# A two-helix minibinder against a phosphopantetheine binding protein

The starting design was a 65-residue minibinder that laid two helices against the phosphopantetheine binding protein of Anaerobacterium chartisolvens.

Target: MEIDYVRTVIKQLILKKAECPEFKDDIDLFSTGLNLNSIQYIELVVEIETKFGIKFDNKDLLIDAFNNVGELVRYVFSKVELKHKQE

Starting binder: PSEEEREEILKEMEELEKDLQKNEKEVKELEKQGKPGNEEVIKRLIEQMEAMIEELREFVRILLQ

Predicted starting complex, target first:
Amino acid sequence: MEIDYVRTVIKQLILKKAECPEFKDDIDLFSTGLNLNSIQYIELVVEIETKFGIKFDNKDLLIDAFNNVGELVRYVFSKVELKHKQE
Amino acid sequence: PSEEEREEILKEMEELEKDLQKNEKEVKELEKQGKPGNEEVIKRLIEQMEAMIEELREFVRILLQ
Repeated sequence: MEIDYVRTVIKQLILKKAECPEFKDDIDLFSTGLNLNSIQYIELVVEIETKFGIKFDNKDLLIDAFNNVGELVRYVFSKVELKHKQE
Repeated sequence: PSEEEREEILKEMEELEKDLQKNEKEVKELEKQGKPGNEEVIKRLIEQMEAMIEELREFVRILLQ
């Protein structure tokens, strides 16, 4: 699975929640960027988990866990790669 | 879930979000102070936050059904 596919899927999920129709990977997820609140963020995480068959560690969802979309994409890609190695 | 159950879940999620923000603020204040013993308090607050996140994830799963 390619990281560009992961990025495309995650951006599509974000667009369903955020009012920003286009953004670069360095955009902040919260008040200085996409303006997601905590509930919307958890919704996004659950949707990502379902889409890719992975599970985020709860400690990785805490205070300032991801600074931007790019960090989230890389985290998800690493989890997808780890899942494939364990299978 | 019923419409009544959905409204109750959303209300509970809003309360969890408030508690999560309260714990986040307290952690940041304790880190700023840097006093001995704060590390144990911070650890317990973070453990509470992890439990709150798990509750929020479960509520989201119910709402998405």

All structures and binding outcomes here were computed, and none was measured.

On the binder's first helix, Met13 and Glu17 rested against the target's Ile39 and Ser38, while Glu24 and Val27 met its loop residue Ile63. On the second helix, Met49, Glu50 and Ile53 gathered around target Leu62, Glu54 hydrogen-bonded to target Asn58, and Arg57 paired with target Glu49. Binder Val60 sat against the target's Ile42, Glu43 and Val46. Each mutant was compared with the incumbent, the best binder up to that point.

## Binder position 57 and the first helix

Glu17 to Tyr, Glu24 to Tyr and Arg57 to Met — predicted call: far worse. No reliable pose emerged. Methionine could not have kept arginine's salt bridge or its hydrogen bonds to target Phe56 and Asn58, though the two bulky tyrosines may also have mattered.

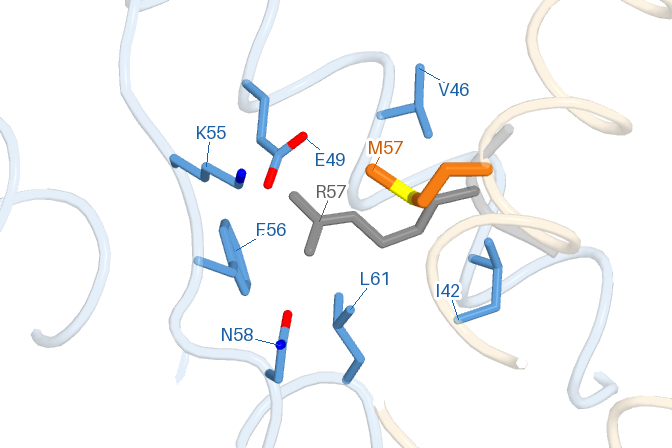
Arg57 to Met near target Glu49, Phe56 and Asn58, with the old side chain gray, the new one orange and target residues blue. Here and below, any dashes link polar atoms that lie close in one sampled model; the text follows the consensus of the predictions, so the two can differ.

The Arg57 to Lys mutant's predicted grip was far tighter than before, and it became the incumbent. Lysine kept the contact with target Val46, the salt bridge to Glu49 and the hydrogen bonds to the Phe56 backbone and Asn58. It shed arginine's close approach to the target's positive Lys55, and binder Arg61 gained its own bridge to target Glu49. The shorter side chain probably kept the useful charge with less repulsion.

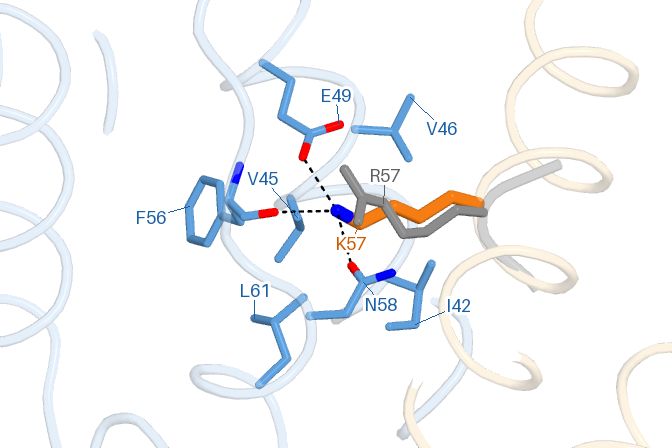
Arg57 to Lys beside target Val46, Glu49, Phe56 and Asn58.

Basically, Glu17 to Gln, Lys28 to Met and Lys57 to Glu pushed predicted binding sharply downward. The mutant could not be placed with confidence. An acid facing target Glu49 was the obvious suspect, although it was not tested alone.

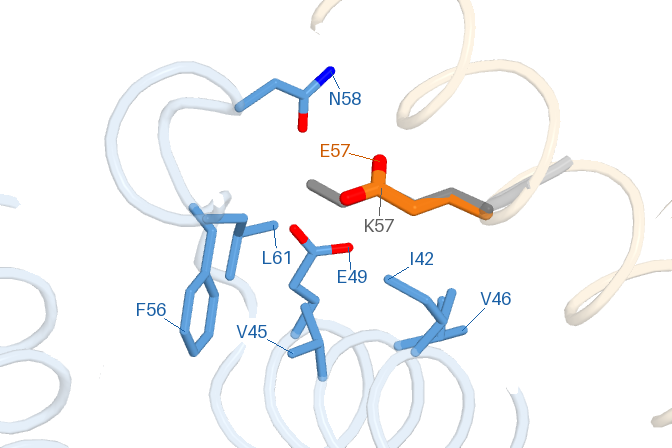
Lys57 to Glu, overlaid on the incumbent's pose, near target Glu49 and Asn58.

Glu17 to Arg, Ile53 to Arg and Leu64 to Val — predicted call: far worse. Again there was no trustworthy pose. Binder Ile53 had nestled against target Asn58, Leu61 and Leu62, a largely greasy spot that probably suited a charged arginine poorly.

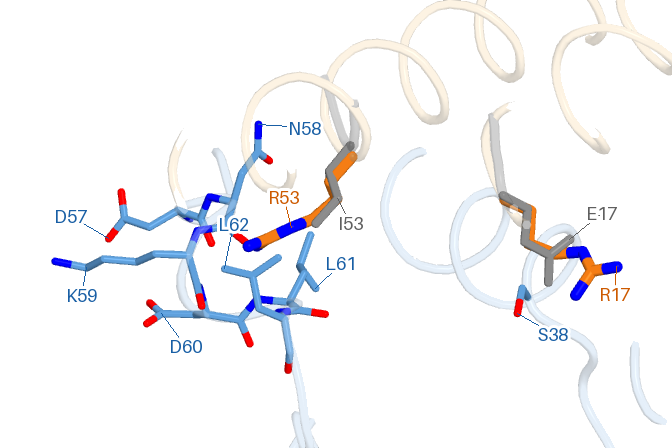
Ile53 to Arg and Glu17 to Arg, overlaid on the incumbent's pose, with target Ser38, Asn58, Leu61 and Leu62.

## Along the second helix

With Val27 to Ala, Ile46 to Pro and Glu54 to Asp, the modelled grip was far looser. Asp54 still hydrogen-bonded to target Asn58. Ala27 lost target Ile63, which binder Lys28 picked up, and Ile53 came off target Leu62. Proline lacks the backbone hydrogen a helix needs, so it may have distorted the second helix.

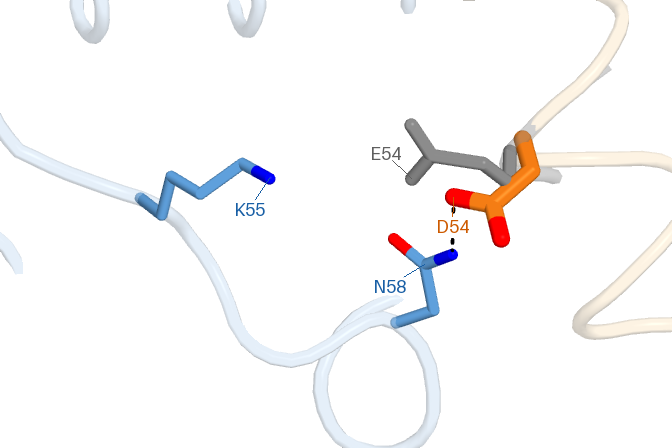
Glu54 to Asp beside target Lys55 and Asn58.

Glu14 to Asp, Glu24 to Gln and Arg61 to Tyr pushed computed binding downward. The first two edits left their contacts unchanged. Tyr61 leaned on target Val46 and hydrogen-bonded to target Glu49, plausibly a poor trade for arginine's salt bridge.

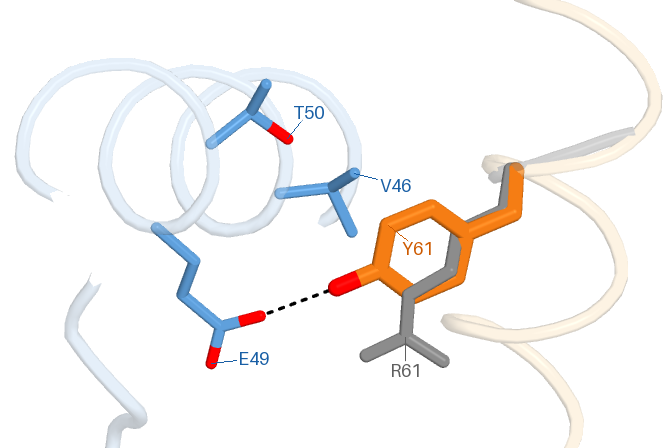
Arg61 to Tyr with target Val46, Glu49 and Thr50.

Glu17 to Gln, Lys57 to Asn and Arg61 to Val — predicted call: worse. The binder took a different pose, with none of the three in steady contact. Removing both positive partners of target Glu49 probably released the original arrangement.

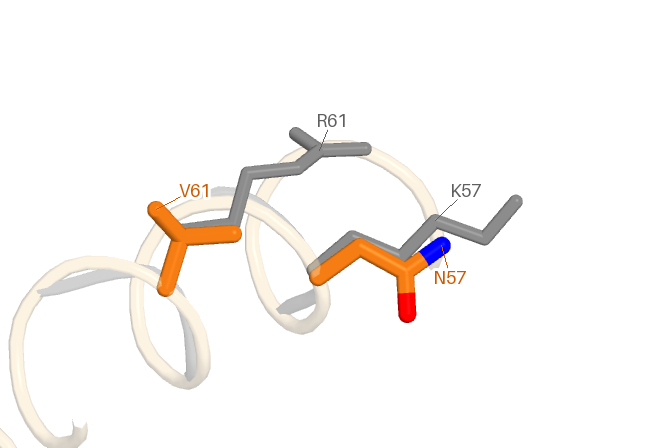
Lys57 to Asn and Arg61 to Val, with the incumbent overlaid on the mutant's pose.

The Glu39 to Arg mutant's expected grip was about the same as before. Neither side chain held a target contact, which likely explains why a full charge reversal mattered so little. The incumbent stayed.

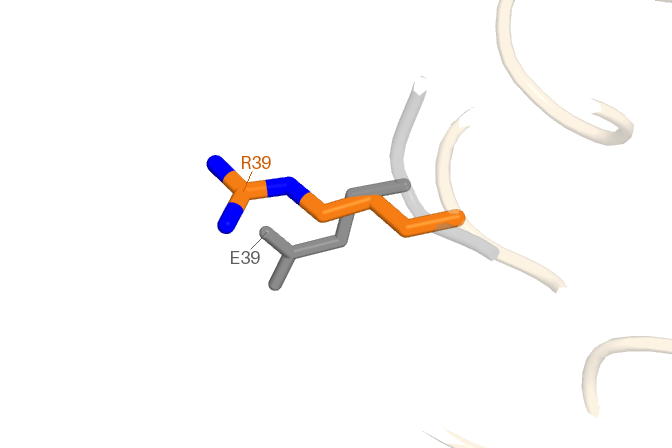
Glu39 to Arg, with no target residue near enough to draw.

Glu14 to Lys, Val60 to Ile and Leu64 to Met pushed predicted binding upward, and all three were carried forward. Ile60 brought a larger side chain to the same target Ile42, Glu43 and Val46, and Met64 settled on that valine, which leucine had only grazed. Lys14 stayed peripheral. Fuller hydrophobic packing was a plausible cause, but other contacts shifted too: binder Ile53 traded target Leu62 for Ile42, and Glu17 lost its hydrogen bond to target Ser38.

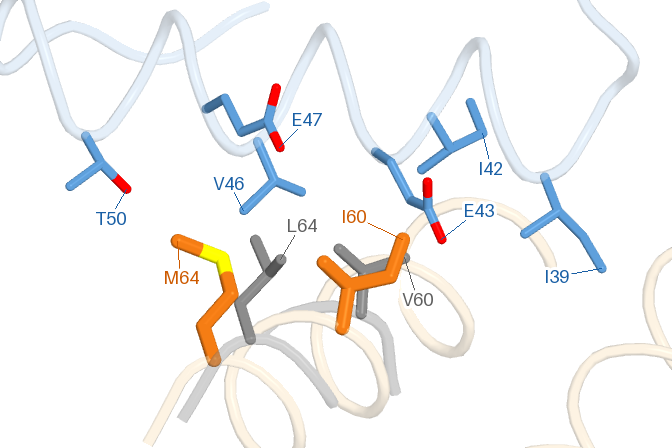
Val60 to Ile and Leu64 to Met against target Ile42, Glu43, Val46 and Thr50.

## The target's Leu62–Ile63 loop and Glu49

Glu4 to Ala, Glu24 to Thr and Ile46 to Leu — predicted call: no real difference, so none was kept. Ala4 lay off the interface, while Thr24 and Leu46 retained their predecessors' contacts with target Ile63 and Leu62. Extra packing on that loop may have been offset by binder Ile53 leaving target Ile42.

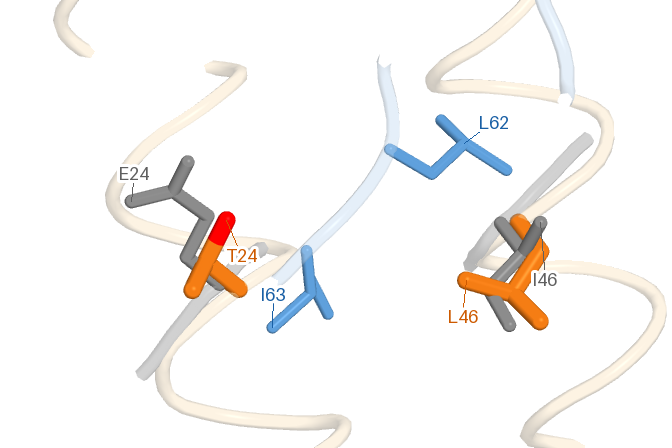
Ile46 to Leu and Glu24 to Thr beside target Leu62 and Ile63.

With Met13 to Phe, Glu54 to Gln and Arg61 to Phe, the computed grip was much looser. Phe13 still touched target Ile39 and Gln54 still bonded to target Asn58, but Phe61 only brushed the surface and gave up the bridge to target Glu49. That loss, along with reduced packing on the target's loop, may explain the drop.

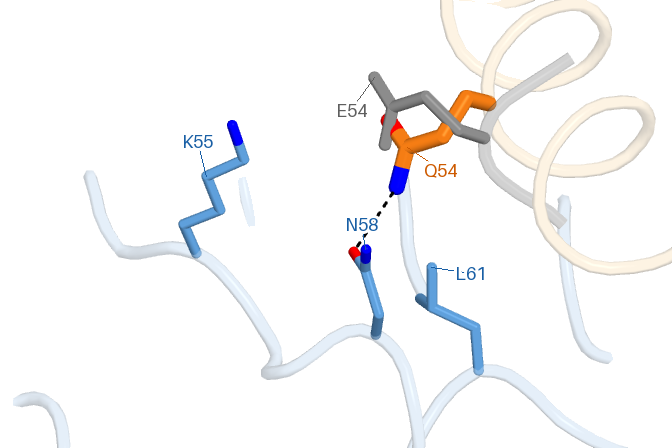
Glu54 to Gln near target Lys55, Asn58 and Leu61.

Basically, Met49 to Ala, Lys57 to Ala and Arg61 to Lys drove predicted binding steeply downward. No dependable pose was found. The alanines were presumably too small to replace Met49 on target Leu62 and Ile63 or Lys57 in its polar network, and a positive charge at binder position 61 did not rescue them.

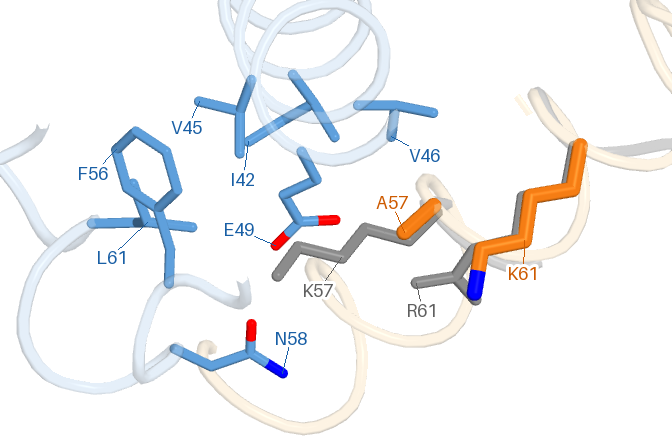
Lys57 to Ala and Arg61 to Lys, overlaid on the incumbent's pose, near target Val46, Glu49 and Asn58.

Lys28 to Tyr, Lys57 to Thr and Arg61 to Lys — predicted call: far worse. The pose changed and none of the edited residues held the target. Threonine is polar, but short and uncharged, so it probably could not stand in for lysine.

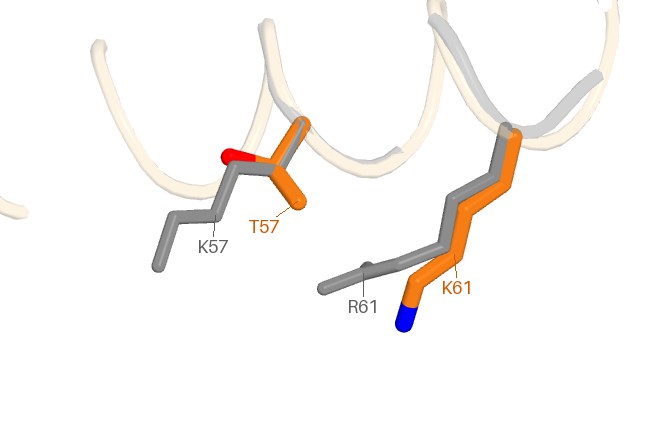
Lys57 to Thr and Arg61 to Lys, with the incumbent overlaid on the mutant's pose.

## Around the target's Ser38

With Leu10 to Arg, Glu15 to Ala and Gln21 to Asp, the predicted grip was tighter, making this the incumbent. Gln21 had only skimmed target Ser38, whereas Asp21 hydrogen-bonded to it, and carboxylates are good acceptors. Packing on the target's Leu62 and Ile63 also increased. The other two edits made no steady contact, so Asp21 was the likeliest contributor, though it was never isolated.

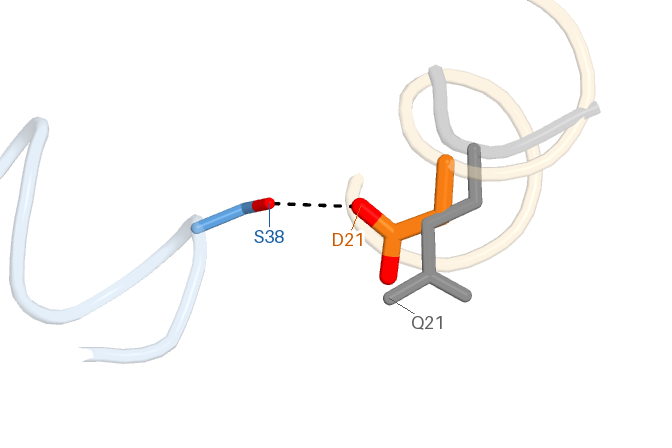
Gln21 to Asp beside target Ser38.

Lys32 to Arg moved expected binding essentially nowhere and was not kept. It swapped one positive side chain for another, and neither engaged the target.

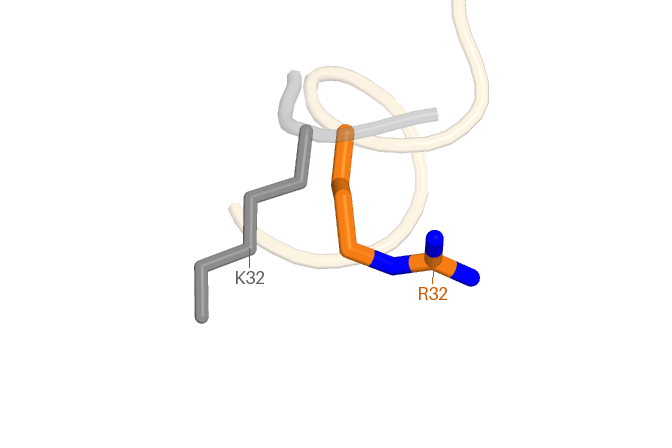
Lys32 to Arg, with no target residue near enough to draw.

Leu20 to Phe, Ile46 to Leu and Ala51 to Gly — predicted call: better, and all three joined the incumbent. The larger Phe20 lay against target Ser38, which leucine had hardly reached. Leu46 stayed on target Leu62 and Gly51 made no steady contact. The ring may have supplied the gain, despite binder Glu50 losing a backbone hydrogen bond to target Asn58 and Ile53 leaving target Leu62.

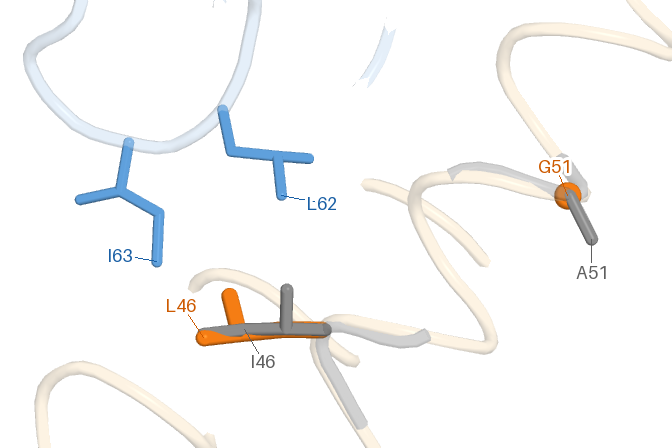
Ile46 to Leu and Ala51 to Gly, with target Leu62 and Ile63.

## Across both helices

With Met13 to Ala, Glu24 to Trp and Lys57 to Gly, the modelled grip was far looser. The pose was uncertain. Glycine removed lysine's charge and tends to weaken helices, while alanine offered little to target Ile39, so several causes were plausible.

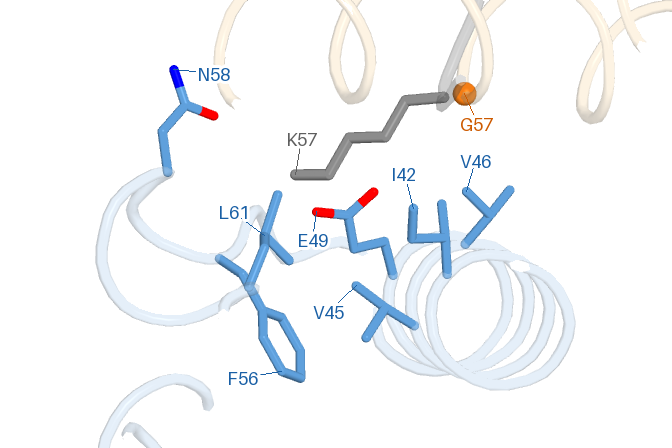
Lys57 to Gly near target Glu49, Phe56 and Asn58.

Glu17 to Gln, Val41 to Ile and Glu50 to Met pushed predicted binding downward. Gln17 stayed against target Ile39 but lost the hydrogen bond to the target's Ser38 backbone, perhaps the costly change. Met50 kept target Lys59 and Leu62 and added Asn58, while binder position 41 stayed off the interface.

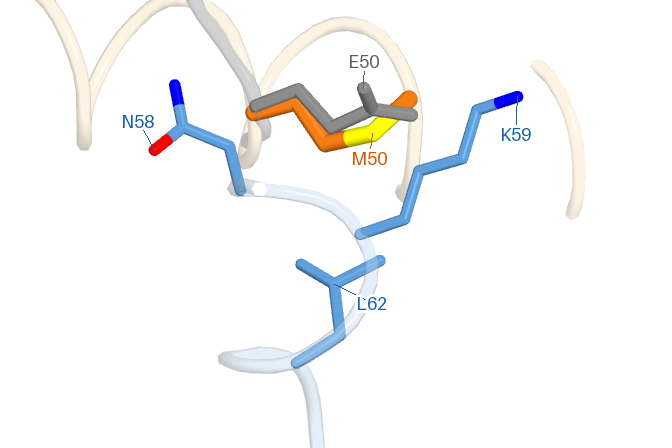
Glu50 to Met against target Asn58, Lys59 and Leu62.

Glu17 to Lys, Leu46 to Ile and Met49 to Tyr — predicted call: far worse. Lys17 lost the bond to the target's Ser38 backbone, Ile46 left target Leu62, and Tyr49 kept that leucine but lost target Ile63. Isoleucine had served at position 46 in earlier incumbents, so the other edits seemed likelier causes.

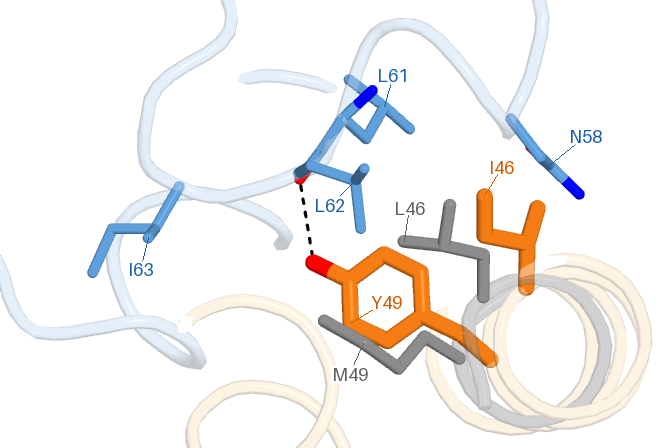
Met49 to Tyr and Leu46 to Ile near target Leu61, Leu62 and Ile63.

## The whole interface

The best design overall was predicted to bind far better than the start, with a confidently modelled interface. It carried Leu10 to Arg, Glu14 to Lys, Glu15 to Ala, Leu20 to Phe, Gln21 to Asp, Ile46 to Leu, Ala51 to Gly, Arg57 to Lys, Val60 to Ile and Leu64 to Met.

Final binder: PSEEEREEIRKEMKALEKDFDKNEKEVKELEKQGKPGNEEVIKRLLEQMEGMIEELKEFIRILMQ

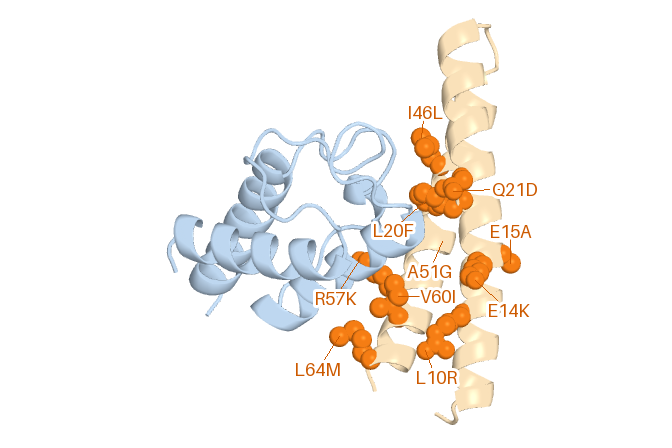
The final complex, with the target pale blue, the binder pale orange and side chains that differ from the start as orange spheres.

The predictions most clearly favored lysine at binder position 57, reaching the target's Glu49, Phe56 backbone and Asn58, with Arg61 as a second partner for that glutamate. Lys57 was the only gain isolated by a single edit, so the other preferences remain inferences.

Around that anchor, the predictions favored hydrophobic side chains: Ile53, Leu56, Ile60 and Met64 along the target helix spanning Ile42 to Thr50, Val27, Leu46 and Met49 on its Leu62–Ile63 loop, and Met13 on its Ile39. Near target Ser38, they favored acidic hydrogen-bond acceptors at binder positions 17 and 21, with phenylalanine at 20.

They disfavored mutants that removed the positive charge at binder position 57 or 61, replaced Glu17 or Met49, put a charge at 53 or placed proline in the second helix. Lone edits away from the interface made little predicted difference.